# Shaping a minibinder against a bacterial NifU domain

The target was a bacterial protein containing a NifU C-terminal domain, a fold associated with iron–sulfur cluster assembly in the NIF system.

Target sequence: MEPYDLLEACKKAISEYVEPSLQMDGGRIEVAGLDGKILQVRLLGTCGSCPSAVRAVLFGIEEELRKHLPEIDFVEAIP

Starting minibinder, 77 residues: SSPLGAFLEQFSPDELVEKMAEMYHRGVMYLAKRDKERARRIYENFLDVVEEAIEENPEKAEELRKLKKEAEEALNN

Computed backbone of the complex, before any changes:
């Protein structure tokens, strides 16, 4: 019996619900890992160059992700 | 004009206050866990978002400013 894999669920949710919107605006997102219930991502392309824009995009990503995986506390960007 | 402003327009005023309150309470949770660095990052992100939320939702501004003050006190405590 395979255990529930939250990281893989996050990757699937990011790919299905988040990445298409980012790609339409020239951005990309990579899932870097999971620290407890905090999803770590890298924002690339047009989304990755400004700290205030990064925080704005992270807020939107976090809210979309939590609609599907409410156990996630938040999303943070790493270098 | 800002990406955050455009995103915030998707929420009703009541939903926005609820989302901001959730974000604030997440910071409180990490302080209780004694993860001060993560709590600080959460509060800093909250403060950036709440400023735009106030600008976009004048009818909820007093509720949002209350949360803003609580987060500022938590950071400067």
């Amino acid at each position: 019996m395979e255990p529930y894999d939250l990281l893989e669920a996050c990757k699937k949710a990011i790919s299905e619900y988040v990445e298409p919107s980012l790609q339409m605006d020239g951005g990309r997102i990579e899932v870097a890992g999971l620290d407890g219930k905090i999803l770590q991502v890298r924002l690339l392309g047009t989304c990755g160059s400004c700290p205030s824009a990064v925080r704005a995009v992270l807020f939107g990503i976090e809210e979309e992700l939590r609609k599907h995986l409410p156990e996630i506390d938040f999303v943070e960007a790493i270098p | 004009s800002s990406p955050l402003g455009a995103f915030l327009e998707q929420f009703s005023p009541d939903e926005l206050v609820e989302k901001m309150a959730e974000m604030y309470h997440r910071g409180v949770m990490y302080l209780a866990k004694r993860d001060k660095e993560r709590a600080r990052r959460i509060y800093e992100n909250f403060l950036d978002v709440v400023e735009e939320a106030i600008e976009e939702n004048p009818e909820k501004a007093e509720e949002l400013r209350k949360l803003k003050k609580e987060a500022e006190e938590a950071l400067n405590n």

The site on the target combined helical surface, around S21 and from R55 to E63, with strand residues including D35, I38, F74 and E76. Structures and outcomes alike came from computer prediction, and nothing was measured in a laboratory. Each mutation was made in the binder, on the best design so far, and judged against that design.

## 1. R41→L

R41 sat in helix 3 of the starting binder, which had no reliable placement on the target. With leucine there, predicted affinity rose sharply, and this became the best design so far. L41 made no consistent contact with the target, so contacts did not explain the gain.

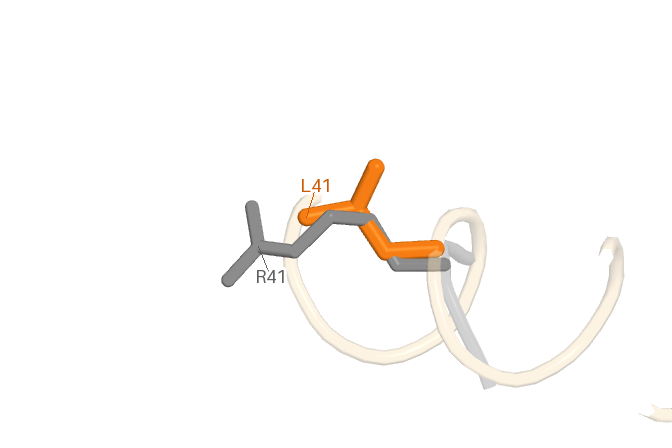
R41→L, with the old side chain gray and the new one orange; target residues, blue in other close-ups, lay too far away to draw. These views use one predicted model apiece and draw its polar contacts as dashes; the discussion ignores those that don't recur across predictions.

## 2. P3→Y

In helix 1, P3 rested against target S21. Tyrosine came out far behind in the prediction. It only grazed target S21 and D25, and although binder L4 reached target V57, S2 lost its packing and L4 its backbone hydrogen bond to target S21. Proline may have held this end of the helix in position.

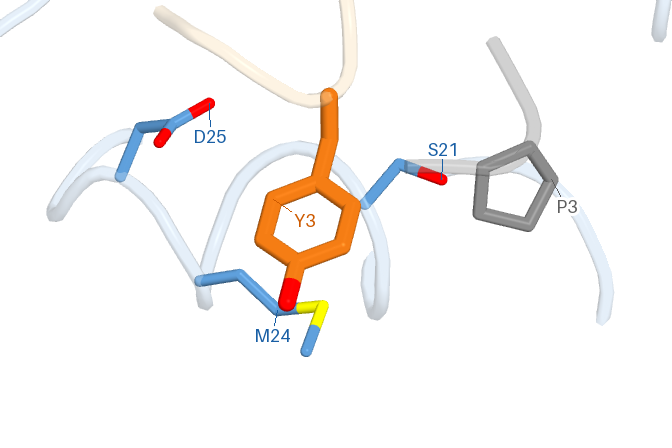
P3→Y beside target S21, M24 and D25.

## 3. S2→T

The neighboring loop residue, S2, touched target S21 and M24 and hydrogen-bonded to D25. Threonine was predicted to impair binding. The packing survived but the hydrogen bond did not, perhaps because the added methyl group turned the hydroxyl away.

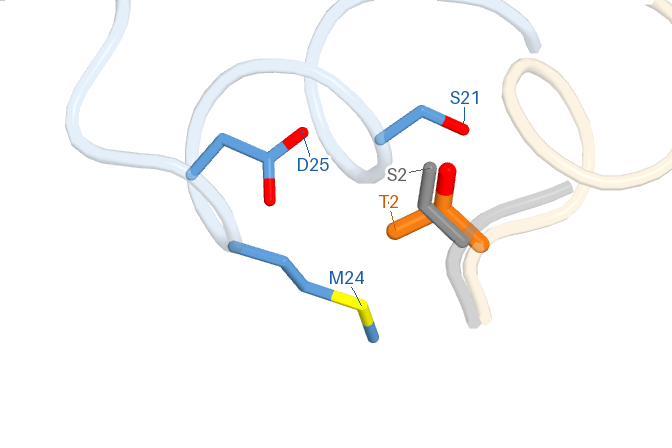
S2→T with target S21, M24 and D25.

## 4. R38→E

From helix 3, R38 formed salt bridges with target D35 and E76. Reversing its charge made predicted affinity fall steeply. The binder no longer docked convincingly, probably because glutamate replaced attraction to this acidic patch with repulsion.

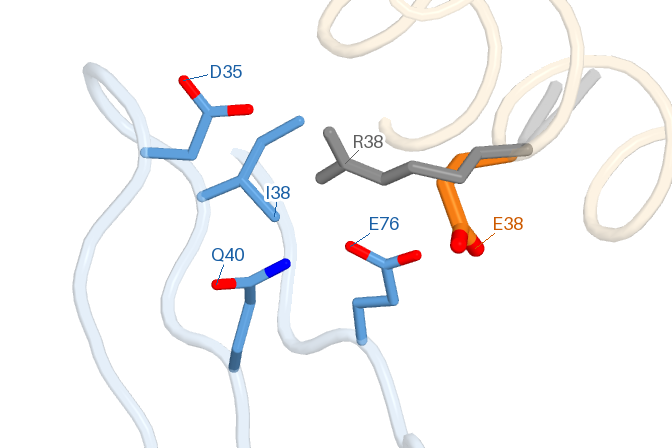
R38→E near target D35, I38, Q40 and E76.

## 5. N45→E

Farther along helix 3, N45 hydrogen-bonded to target R55. Glutamate was predicted to be severely damaging, leaving no dependable binding position. An acid beside arginine might have seemed attractive, but the neutral amide may have suited the local geometry better.

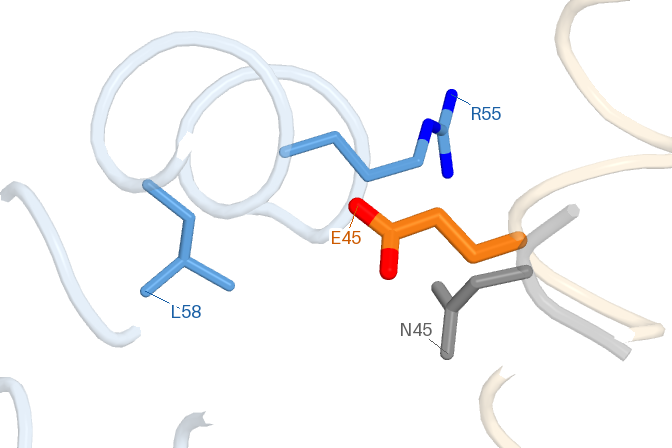
N45→E alongside target R55 and L58.

## 6. P3→H

This variant put histidine in place of the proline lying against target S21. It came out behind in the prediction. Like tyrosine, histidine merely brushed that serine, suggesting that proline's compact, rigid ring fitted better than an aromatic one.

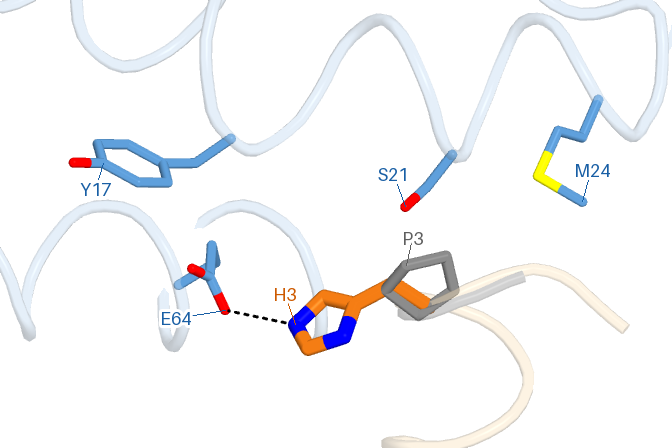
P3→H among target Y17, S21, M24 and E64.

## 7. Y30→F

Y30, in helix 2, leaned on target D73. Removing its hydroxyl was predicted to be tolerated, with no clear gain, so tyrosine stayed. Phenylalanine kept the contact, implying that the ring sufficed, although binder R26 lost a hydrogen bond to the backbone of target D73.

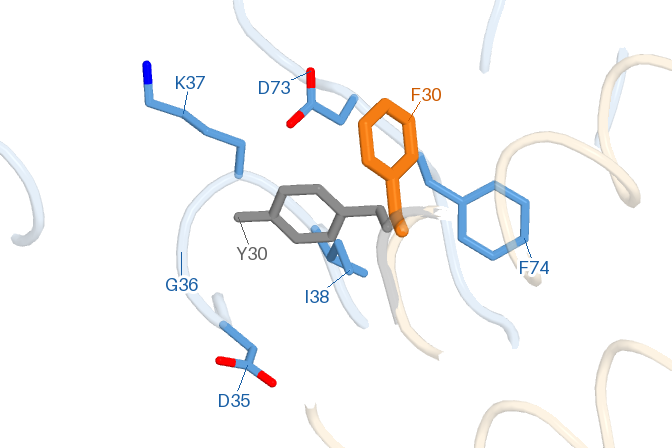
Y30→F with target residues including I38, D73 and F74.

## 8. Y24→R

Also in helix 2, Y24 lay against target R55 and F74. Predicted affinity fell a long way with arginine, which found no lasting contact. The binder shifted, gaining a salt bridge from its K19 to target E63 but losing contacts with target S21 and M24. Lost aromatic packing and repulsion from target R55 were plausible causes.

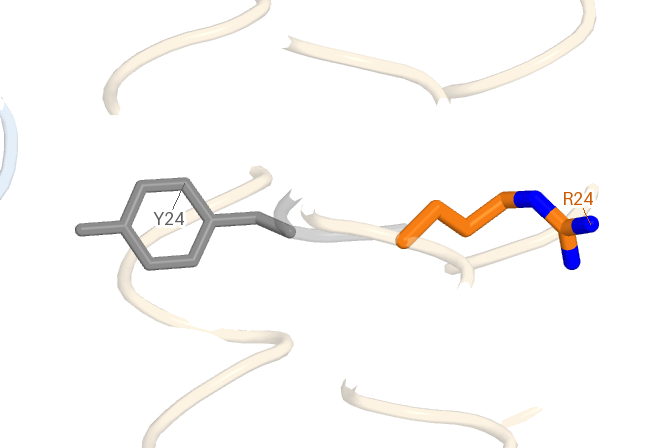
Y24→R in close-up.

## 9. R38→Y

Tyrosine next replaced the arginine that bridged to target D35 and E76. The mutation was predicted to impair binding greatly. Y38 hydrogen-bonded to target Q40 and E76, and extra packing appeared, but these contacts apparently could not make up for the positive charge.

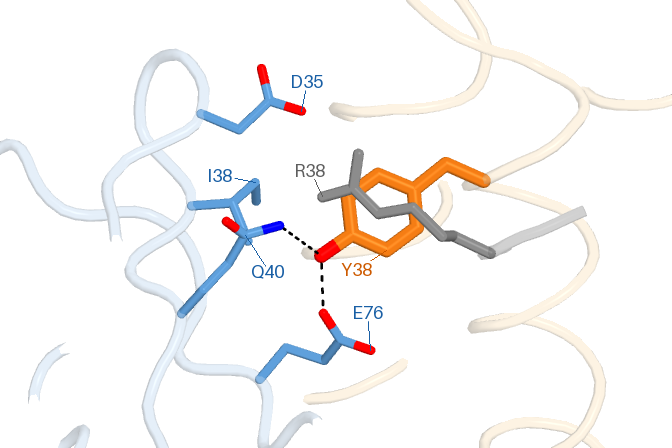
R38→Y facing target D35, I38, Q40 and E76.

## 10. M23→Y

M23, in helix 2, nestled against target L58, F59 and E62. Tyrosine came out ahead in the prediction and joined L41 in the best design so far. It kept those partners, reached target F74 and hydrogen-bonded to the backbone of V75, so both ring and hydroxyl probably helped. Elsewhere, binder L31 and R34 gained packing, while M20 lost touch with target F59 and R26 no longer sat near the like charge of target R66.

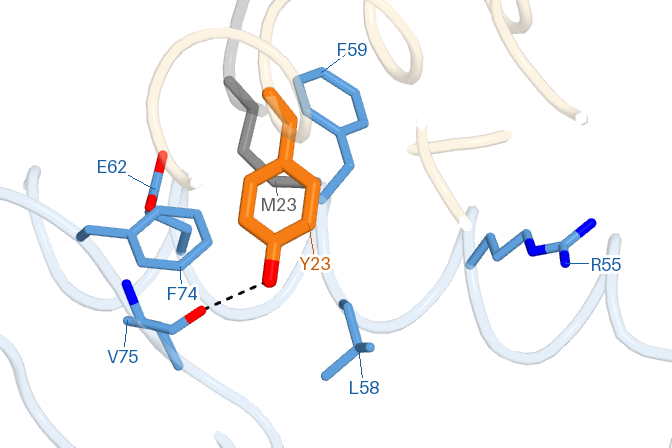
M23→Y among target L58, F59, E62, F74 and V75.

## 11. N45→E

With Y23 in place, glutamate was tried again at N45, which still hydrogen-bonded to target R55. The variant finished far behind in the prediction, and its placement was again uncertain. The preference for asparagine thus held in both backgrounds.

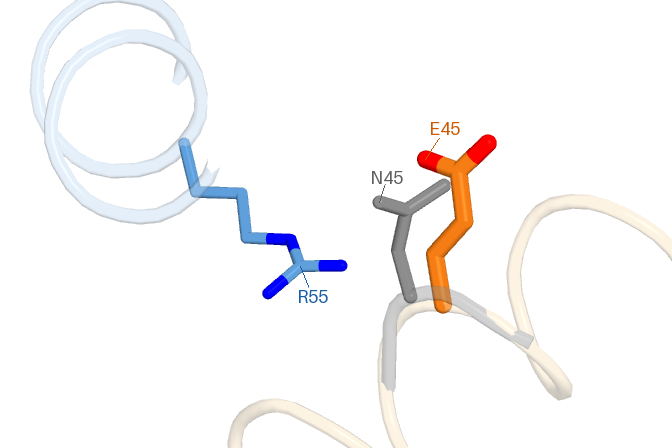
N45→E next to target R55.

## 12. R34→Q

Late in helix 2, R34 pressed against target I38. Glutamine was predicted to be highly damaging, and no trustworthy arrangement of the complex emerged. Arginine's reach, or its charge near target D35, may have mattered; this mutation changed both.

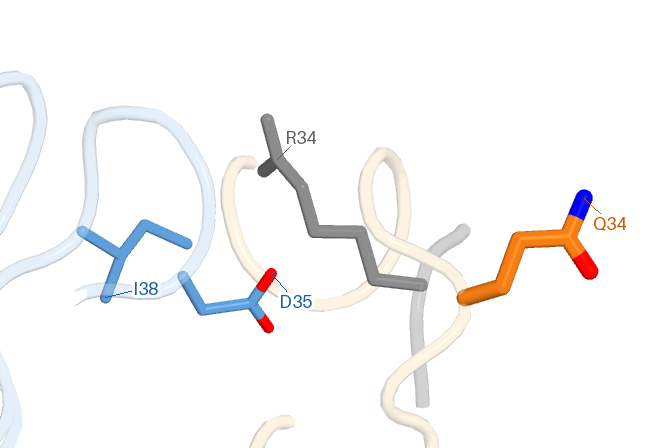
R34→Q beside target D35 and I38.

## 13. Y24→W

By now, Y24 contacted only target R55. Predicted affinity fell when it became tryptophan. Yet W24 touched target R55 and L58 and hydrogen-bonded to the R55 backbone, so its own contacts did not explain the loss. One possible cost was that binder R26 again lay near positively charged target R66.

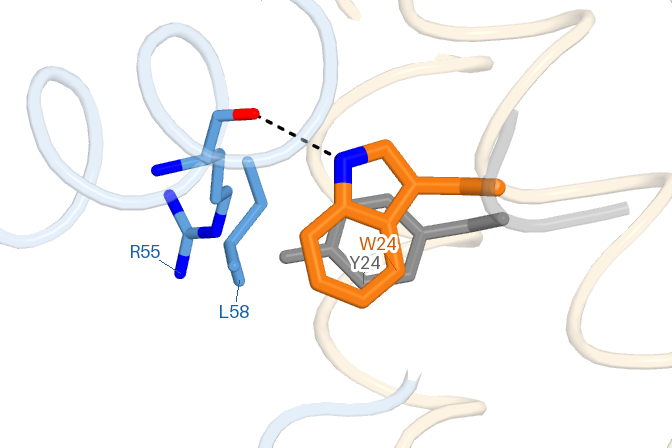
Y24→W with target R55 and L58.

## 14. M20→I

M20, in helix 2, sat against target R55 and A56. Isoleucine was predicted to improve binding and was carried forward with L41 and Y23. It retained both contacts and added target F59, suggesting that a branched, less flexible hydrophobic side chain fitted this surface more snugly.

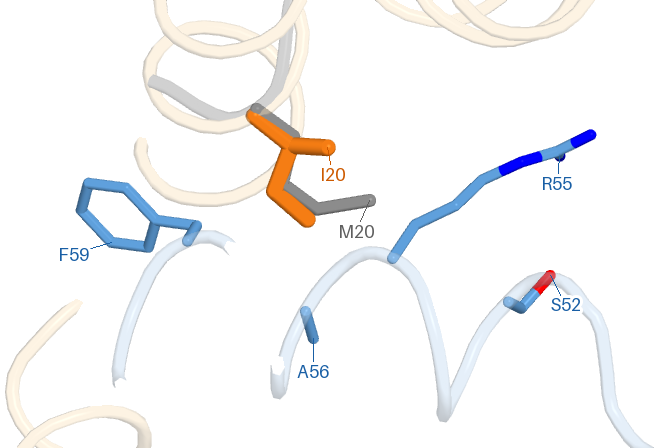
M20→I near target S52, R55, A56 and F59.

## 15. G27→I

G27, in helix 2, made only glancing contact with target F74. Isoleucine sent predicted affinity sharply down. It packed against that phenylalanine, but binder Y30 and L31 lost target D73 and E76, respectively. The added bulk probably propped the helix away from the target.

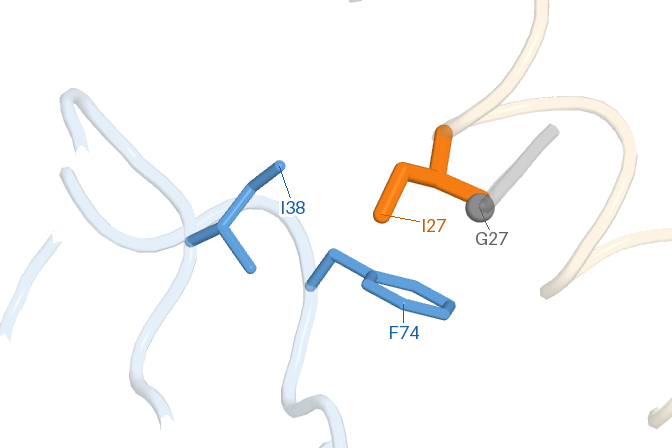
G27→I alongside target I38 and F74.

## 16. L16→Q

Early in helix 2, L16 met target F59. Glutamine came out far behind in the prediction. It lost that contact and only skimmed target A56, as might be expected of a polar amide facing a hydrophobic patch.

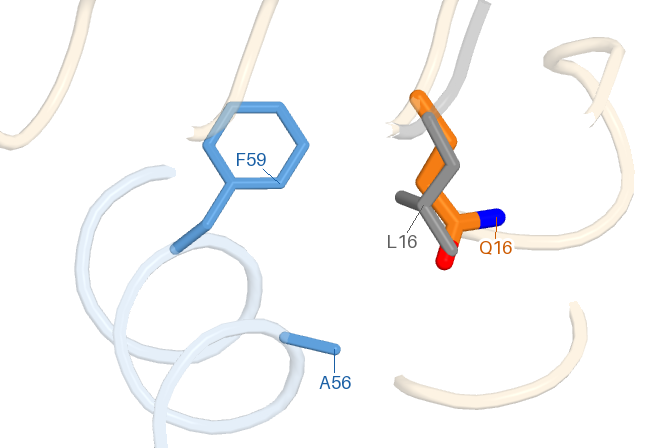
L16→Q beside target A56 and F59.

## 17. I20→S

The recently added I20 covered target R55, A56 and F59. Serine was predicted to impair binding severely, and the binder could no longer be placed reliably. A small, polar residue presumably could not supply the packing that methionine or isoleucine had offered.

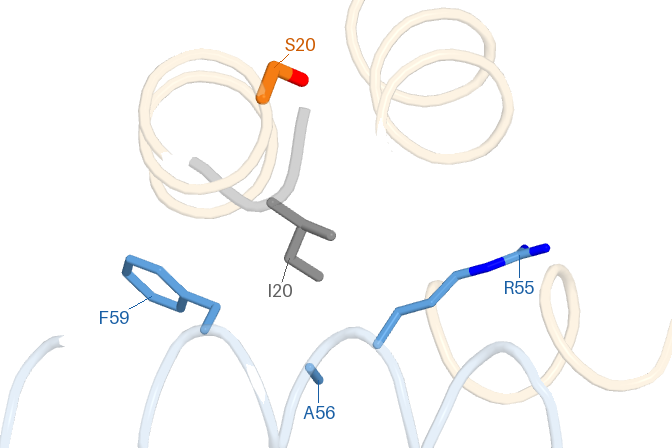
I20→S with target R55, A56 and F59.

## 18. F7→Y

In helix 1, F7 lay across target F59, G60 and E63. Tyrosine left predicted affinity about level and was not kept. It touched and hydrogen-bonded to target E63 but gave up the other contacts, apparently an even trade.

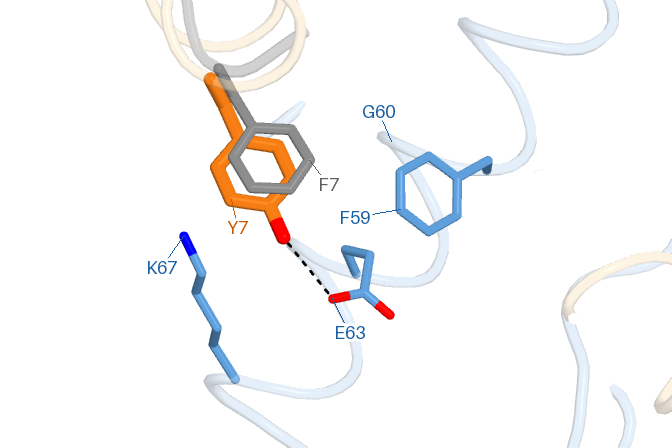
F7→Y among target F59, G60, E63 and K67.

## What this target wants from a binder

The best design overall carried R41→L, M23→Y and M20→I. It came out far ahead of the start in the prediction, with a confidently modelled interface.

Final sequence: SSPLGAFLEQFSPDELVEKIAEYYHRGVMYLAKRDKERARLIYENFLDVVEEAIEENPEKAEELRKLKKEAEEALNN

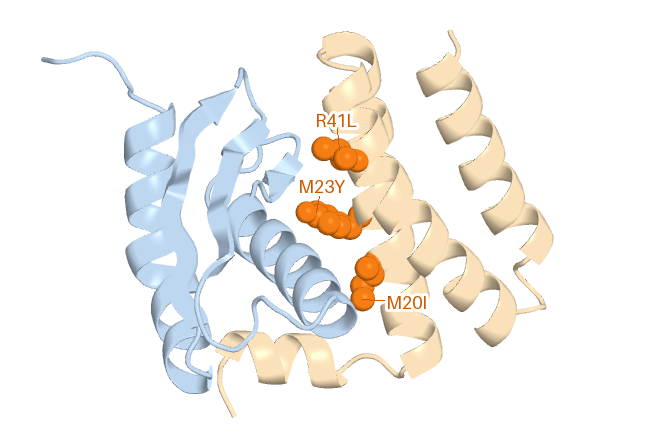
The final complex, with the target pale blue, the binder pale orange and the side chains that differ from the start as orange spheres.

The predictions favored hydrophobic cover around target F59, supplied by binder residues including F7, L16, I20 and Y23. Isoleucine did best at position 20, and tyrosine at 23 combined packing with a hydrogen bond to the target's backbone. Nearby, the binder fared better with tyrosine at 24, against target R55, and glycine at 27, leaving room for target F74.

Around this core, the predictions favored binder arginines at 34 and 38, facing the acidic patch of target D35 and E76, and asparagine at 45, facing target R55. Binder S2 and P3 suited the surface around target S21. Leucine at binder position 41 was strongly favored despite making no steady contact, while positions 7 and 30 accepted either phenylalanine or tyrosine.

The substitutions to avoid, by these predictions, were polar residues at binder positions 16 and 20, bulk at 27, aromatic rings at 3, arginine or tryptophan at 24, glutamate at 45, and loss of arginine at 34 or 38. Extra contacts alone did not guarantee higher predicted affinity.